A glutamate on a strand of the target, an AsnC/Lrp ligand binding domain-containing transcription regulator, offers its carboxylate to two threonines of the starting nanobody. The surrounding site mixes acidic and hydrophobic side chains.

Target: MTNGLHRHGAFDHYAAQTTLQEISMKPIFVQLQCAPGKTYDVADAIYQTELVSELYSTSGDYDLLLKVYIEEGQDIGKFINDNIANIPGIVRSLTTLTFKAF

Starting nanobody: EVQLVESGGGVVQPGGSLRLSCAASGFIFRNRPMYWYRQAAGIERELIAAITLFGTTQYVDSVKGRFTISRDNSENTMYLQMNSLRAEDTGLYYCARNTLNGGGSSASREFLSWGQGTLVTVSS

Co-folded model of the target and the binder:
């Protein structure tokens, strides 16, 4: 059922939707350290995967910060290795798991 | 540039089966959640099935057990196998994709793009 009262509504482009069985997607954050001069090339390659919901350049020990949604139960290490770590120009990565969004 | 083209619709008797296809191009298909919607005359499109980039599937109760969504990433094609068809399954069937990068199985309508639809008619 869409969101309860579909036809009583004053309005209706609600984000709430009818019941599908929930597949839980959680964000993880990945920081990338890039080889000198390679940050923009790496960022472009990351962007072109279409896997990343947010991508930022950052100050400090890392050069890029990615927000990626992962289905619960997936092998996060394998996902990163297969889709991110294979991009030329990455020196190291740090993945930060999340538990709850507030 | 993004194209979603549905096919496989037709006329079938109650209890029959059809297999719909959605050919996709213009985006990284394997990295996108994909959806089937249907629209009966006079009502809004309704979500009926979803498949994530990880292969996990979801169905609304009215089609669960009768319909199977699947994808073939090597062919950039999504499928809907429809068995035990009923008159209430009559309608225009659309495939859809999430326009947001990295999206999950969410079917928020404002973030979906659509094909043109393929007509399924279930009548005796």
């Amino acid at each position: 059922m869409t969101n309860g009262l579909h036809r009583h509504g004053a309005f209706d482009h609600y984000a709430a939707q009818t019941t599908l069985q929930e597949i839980s997607m959680k964000p993880i954050f990945v920081q990338l350290q890039c080889a000198p001069g390679k940050t923009y090339d790496v960022a472009d390659a990351i962007y072109q995967t279409e896997l990343v919901s947010e991508l930022y350049s950052t100050s400090g020990d890392y050069d890029l910060l990615l927000k990626v949604y992962i289905e619960e139960g997936q092998d996060i290490g394998k996902f990163i290795n297969d889709n991110i770590a294979n991009i030329p120009g990455i020196v190291r990565s740090l993945t930060t798991l999340t538990f709850k969004a507030f | 540039e993004v194209q979603l083209v549905e096919s496989g619709g037709g006329v079938v008797q109650p209890g029959g089966s059809l297999r719909l296809s959605c050919a996709a191009s213009g985006f990284i298909f394997r990295n996108r959640p994909m959806y089937w919607y249907r629209q009966a005359a006079g009502i809004e499109r309704e979500l009926i099935a979803a498949i994530t980039l990880f292969g996990t599937t979801q169905y609304v109760d009215s089609v669960k057990g009768r319909f199977t969504i699947s994808r073939d990433n090597s062919e950039n094609t999504m499928y809907l196998q429809m068995n035990s068809l009923r008159a209430e399954d009559t309608g225009l069937y659309y495939c859809a994709r999430n326009t947001l990068n990295g999206g999950g199985s969410s079917a928020s309508r404002e973030f979906l793009s659509w094909g043109q639809g393929t007509l399924v008619t279930v009548s005796s």

None of these binders has been made or tested; structures and binding effects alike are predictions. Numbering is sequential along each chain, not by an antibody scheme, and all substitutions are in the binder.

## Mutant 1: position 54

With serine in place of Phe54 in CDR2, the target is predicted to be bound far worse than by the starting design. The ring lies against the target's Met25, Ile70, Glu71, Gln74 and Phe79. Serine hydrogen-bonds to Glu71 in a shifted pose, apparently poor compensation for the lost packing.

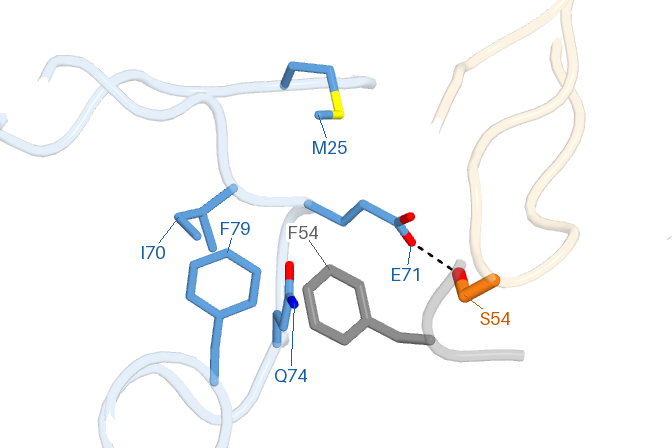
Serine (new, orange) in place of Phe54 (old, gray), with target Met25, Glu71 and Phe79 (blue). The close-ups each come from a single predicted structure, whose polar contacts are dashed; the description keeps to bonds found in a majority of the models.

## Mutant 2: positions 58 and 102

With arginine in place of Gln58 in CDR2 and asparagine in place of Gly102 in CDR3, predicted binding weakens sharply. The pose moves, and their respective hydrogen bonds to the target backbone at Gln21 and Glu50 disappear. Either loss could be responsible.

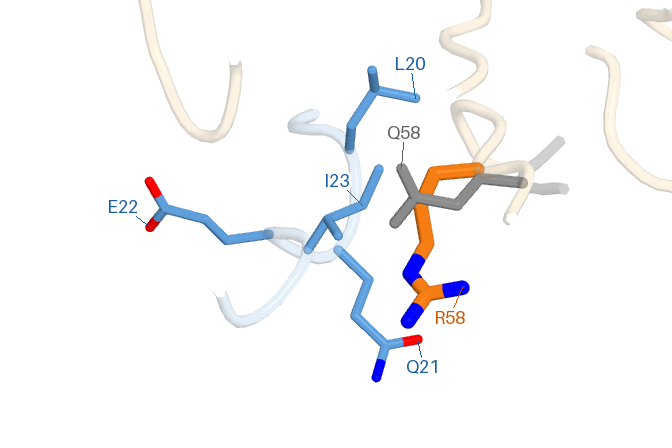
Arginine in place of Gln58, with target Leu20, Gln21 and Ile23.

## Mutant 3: position 98

Glutamine in place of Asn98 in CDR3 is computed to be far worse than the running best, still the starting design. Asparagine has no stable contact and the mutant cannot be placed reliably, so contacts offer no explanation.

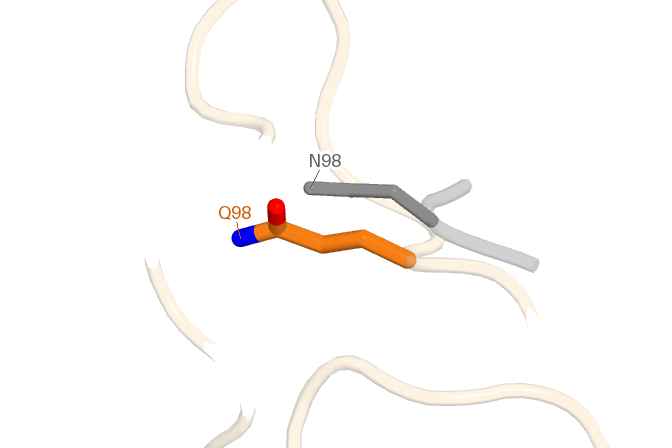
Glutamine in place of Asn98, with no target residue near enough to draw.

## Mutant 4: position 53

Once serine stands in place of Leu53 in CDR2, the binder is expected to bind more tightly. Leucine only grazes the target's Leu51, whereas serine hydrogen-bonds to target Glu71 through both backbone and side chain, a pairing well suited to a carboxylate. The pose shifts, bringing the binder's Pro33 against Glu71 and its Tyr35 against target Glu22, while its Arg32 loses a salt bridge to target Glu50. Ser53 is carried forward.

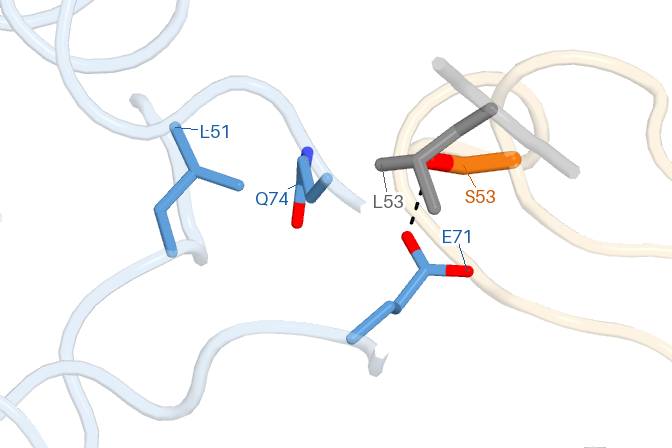
Serine in place of Leu53, with target Leu51, Glu71 and Gln74.

## Mutant 5: position 53

Tyrosine in place of Ser53 appears highly detrimental to predicted binding. No dependable pose emerges. Tyrosine keeps a hydroxyl, but probably holds it too far from the backbone to reproduce serine's grip on target Glu71.

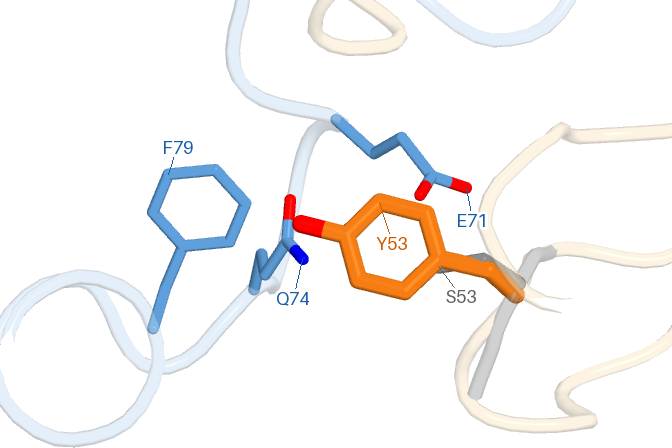
Tyrosine in place of Ser53, laid onto the earlier pose, with target Glu71, Gln74 and Phe79.

## Mutant 6: position 100

Following the introduction of arginine in place of Leu100 in CDR3, the target is predicted to be bound about as well as before. Leucine merely skims target residues 50 to 53 and Tyr69, and arginine finds no lasting partner, so little seems at stake. Leucine stays.

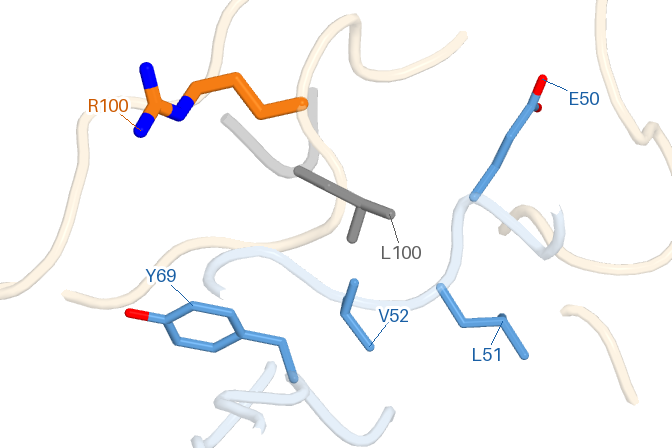
Arginine in place of Leu100, with target Glu50, Leu51, Val52 and Tyr69.

## Mutant 7: position 104

With phenylalanine in place of Gly104 in CDR3, modelled binding weakens greatly. Glycine's backbone hydrogen bond to target Tyr69 is lost, the pose changes, and the ring gains no steady contact. The loop may need glycine's flexibility to make that bond.

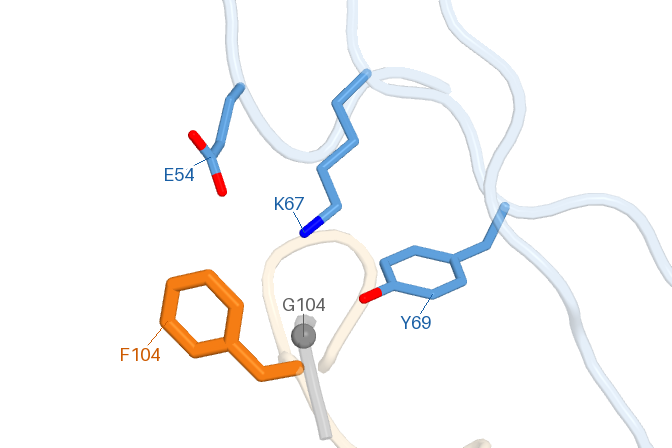
Phenylalanine in place of Gly104, with target Glu54, Lys67 and Tyr69.

## Mutant 8: positions 53 and 59

Asparagine in place of Ser53 and tryptophan in place of Tyr59, both in CDR2, give a far worse prediction than the running best. Position 59 brushes target Leu20 either way. Asparagine forfeits serine's bonds to target Glu71, and several contacts revert to those of the start, making it the likelier cause, though unproven.

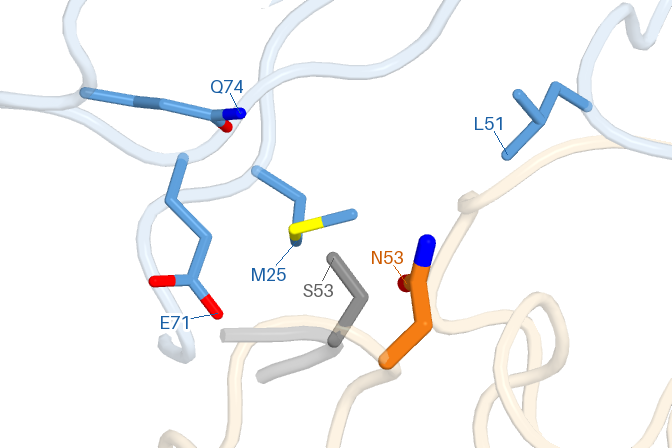
Asparagine in place of Ser53, with target Met25, Leu51 and Glu71.

## Mutant 9: position 53

Once glutamate stands in place of Ser53, the binder is expected to bind far more loosely. Its pose is uncertain, but replacing a hydrogen-bond donor with a negative charge beside target Glu71 plausibly causes repulsion.

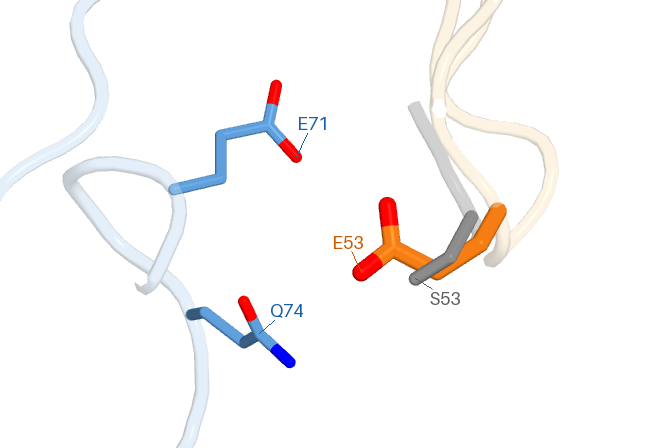
Glutamate in place of Ser53, with target Glu71 and Gln74.

## Mutant 10: position 53

Arginine in place of Ser53 appears severely detrimental to computed binding. Although its charge complements target Glu71, no credible pose results. Taken with the other residues tried here, this suggests that small size and donor geometry matter more than charge.

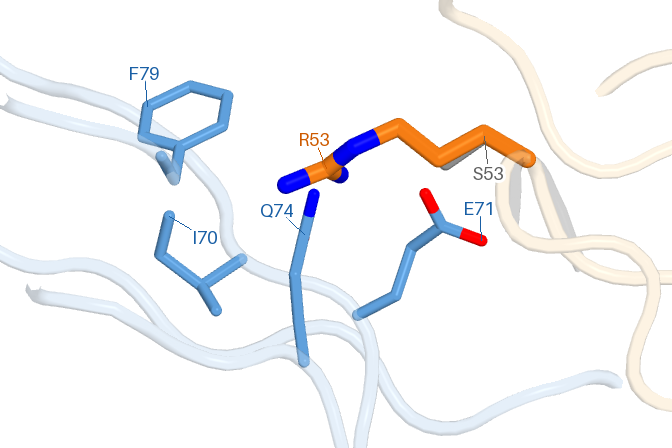
Arginine in place of Ser53, laid onto the earlier pose, with target Ile70, Glu71 and Phe79.

## Mutant 11: position 54

Given tryptophan in place of Phe54, the target is predicted to be bound worse than by the running best. Both rings rest on the target's Glu71, Gly73 and Gln74, so the contacts leave the decline unexplained.

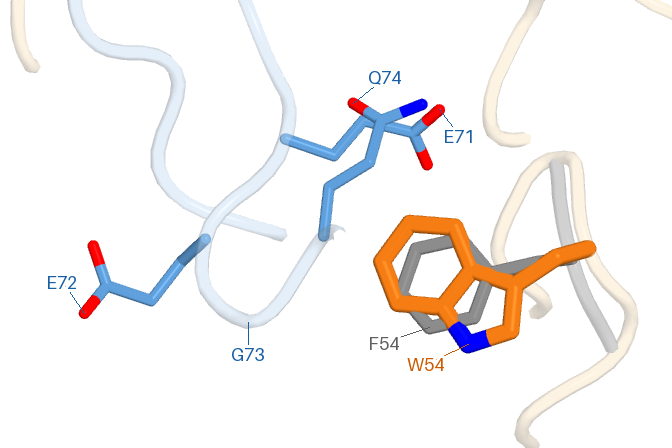
Tryptophan in place of Phe54, with target Glu71, Gly73 and Gln74.

## Mutant 12: positions 33 and 109

With isoleucine in place of Pro33 in CDR1 and glutamate in place of Arg109 in CDR3, predicted binding weakens. Proline's packing against target Glu71 vanishes, while position 109, previously unengaged, just reaches target Gln17. The altered pose also draws the binder's Tyr35 off target Glu22 and Ile23. Neither substitution can be blamed alone.

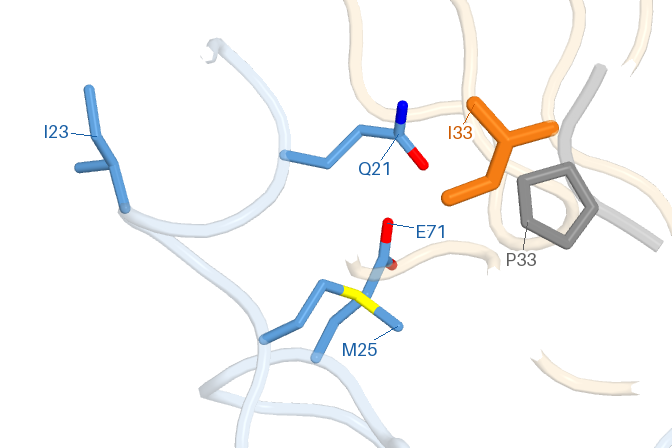
Isoleucine in place of Pro33, with target Ile23, Met25 and Glu71.

## Mutant 13: positions 98 and 101

Glutamine in place of Asn98 and proline in place of Asn101, both in CDR3, are computed to improve on the running best. Where the asparagines made little or no contact, glutamine now meets target Met25 and proline lies against target Tyr69, as prolines often do with aromatic rings. Glutamine alone fares badly in the starting design, so its effect may depend on the binder's Pro101 or Ser53. Both substitutions are kept.

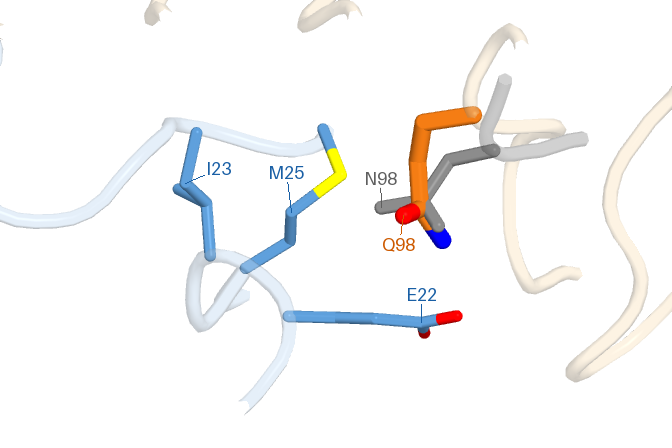
Glutamine in place of Asn98, with target Glu22, Ile23 and Met25.

## Mutant 14: positions 28 and 54

Once it carries glycine in place of Ile28 in CDR1 and leucine in place of Phe54, the binder is expected to bind much more loosely. Glycine gives up packing against target Thr49 and Glu50, along with a backbone hydrogen bond to the latter. Leucine scarcely reaches target Glu71 and Gly73, which the ring covered. Both losses probably contribute.

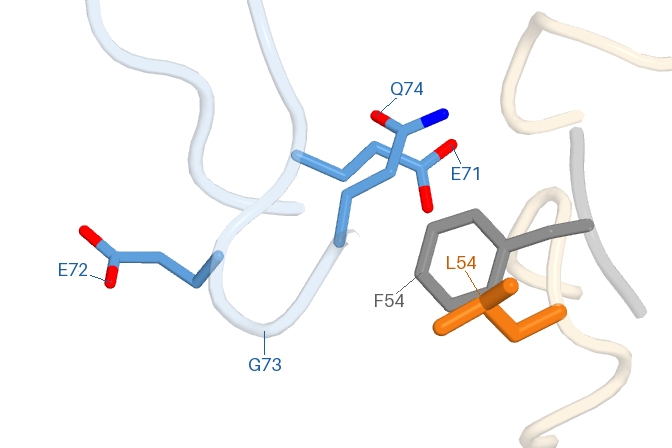
Leucine in place of Phe54, with target Glu71, Gly73 and Gln74.

## Mutant 15: position 102

Asparagine in place of Gly102 appears inconsequential for predicted binding. Either residue only brushes target Tyr69, and glycine is retained. This does not clear asparagine in mutant 2, where glycine still had a backbone hydrogen bond to lose.

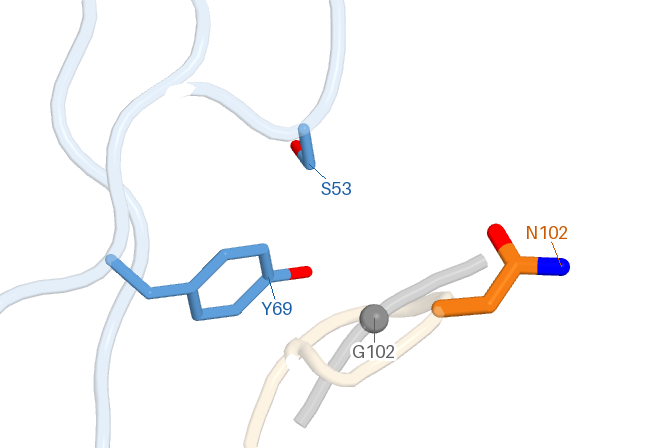
Asparagine in place of Gly102, with target Ser53 and Tyr69.

## Mutant 16: position 35

Following the introduction of asparagine in place of Tyr35 in CDR1, the target is predicted to be bound better. Tyrosine presses on target Glu22 and Ile23 and hydrogen-bonds to the Ile23 backbone; asparagine hardly reaches Glu22. However, the binder's Pro33 and Gln58 now close against Ile23, and Pro33 also meets target Met25. Removing bulk may let these residues seat more snugly. Asn35 is carried forward.

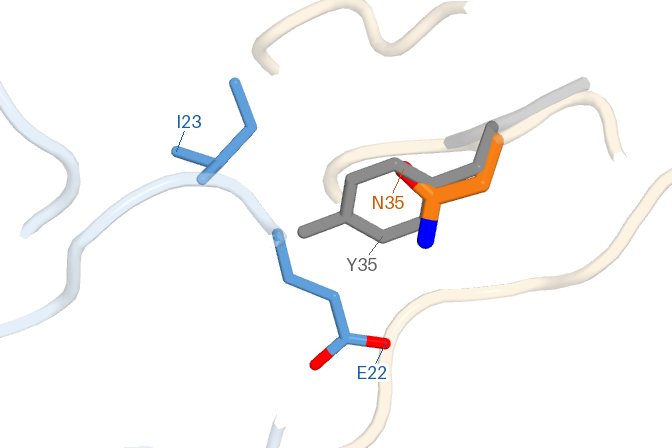
Asparagine in place of Tyr35, with target Glu22 and Ile23.

## Mutant 17: positions 33 and 52

With arginine in place of Pro33 and valine in place of Thr52 in CDR2, modelled binding falls steeply. Arginine forms a salt bridge with target Glu71 but sacrifices proline's packing against target Ile23 and Met25. Valine keeps contact with Ile23, yet the pose moves and the binder's Leu47 and Ala50 lose packing. The ion pair apparently cannot offset the pair's combined disruption.

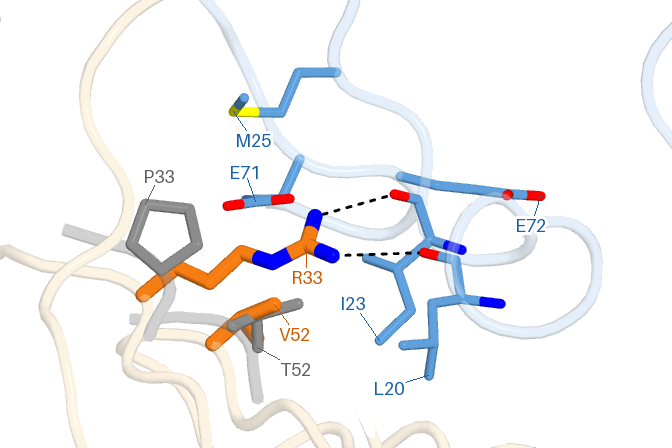
Arginine in place of Pro33 and valine in place of Thr52, with target Ile23, Met25 and Glu71.

## What the target favors

The overall best is mutant 16, which carries Asn35, Ser53, Gln98 and Pro101 and is predicted to bind far better than the start, with a confidently modelled interface.

Final nanobody: EVQLVESGGGVVQPGGSLRLSCAASGFIFRNRPMNWYRQAAGIERELIAAITSFGTTQYVDSVKGRFTISRDNSENTMYLQMNSLRAEDTGLYYCARQTLPGGGSSASREFLSWGQGTLVTVSS

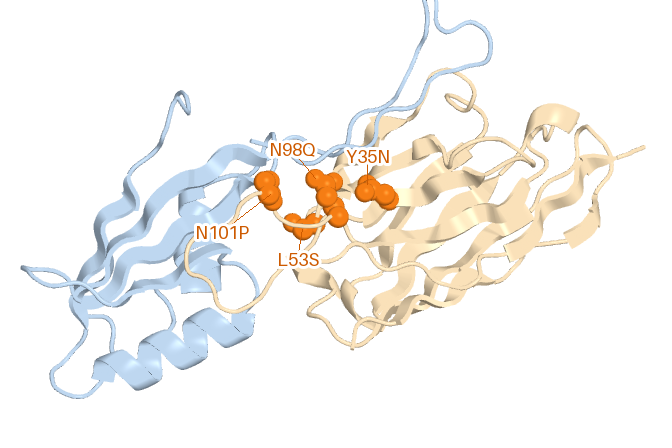
The final complex, target pale blue and binder pale orange, with side chains that differ from the start as orange spheres.

The predictions favor surrounding the target's Glu71 with a small hydrogen-bond donor, serine, at binder position 53, a phenylalanine ring at 54 and a compact proline at 33. They also favor close packing around the target's Ile23 and Met25, with asparagine rather than tyrosine at binder position 35 and with Gln98 accompanied by Pro101, which rests on target Tyr69. The binder's Ile28 and Gly104 seem worth preserving. The predictions disfavor large or charged residues at 53, glycine's replacement by a ring at 104, and trading broad packing for an isolated hydrogen bond or salt bridge.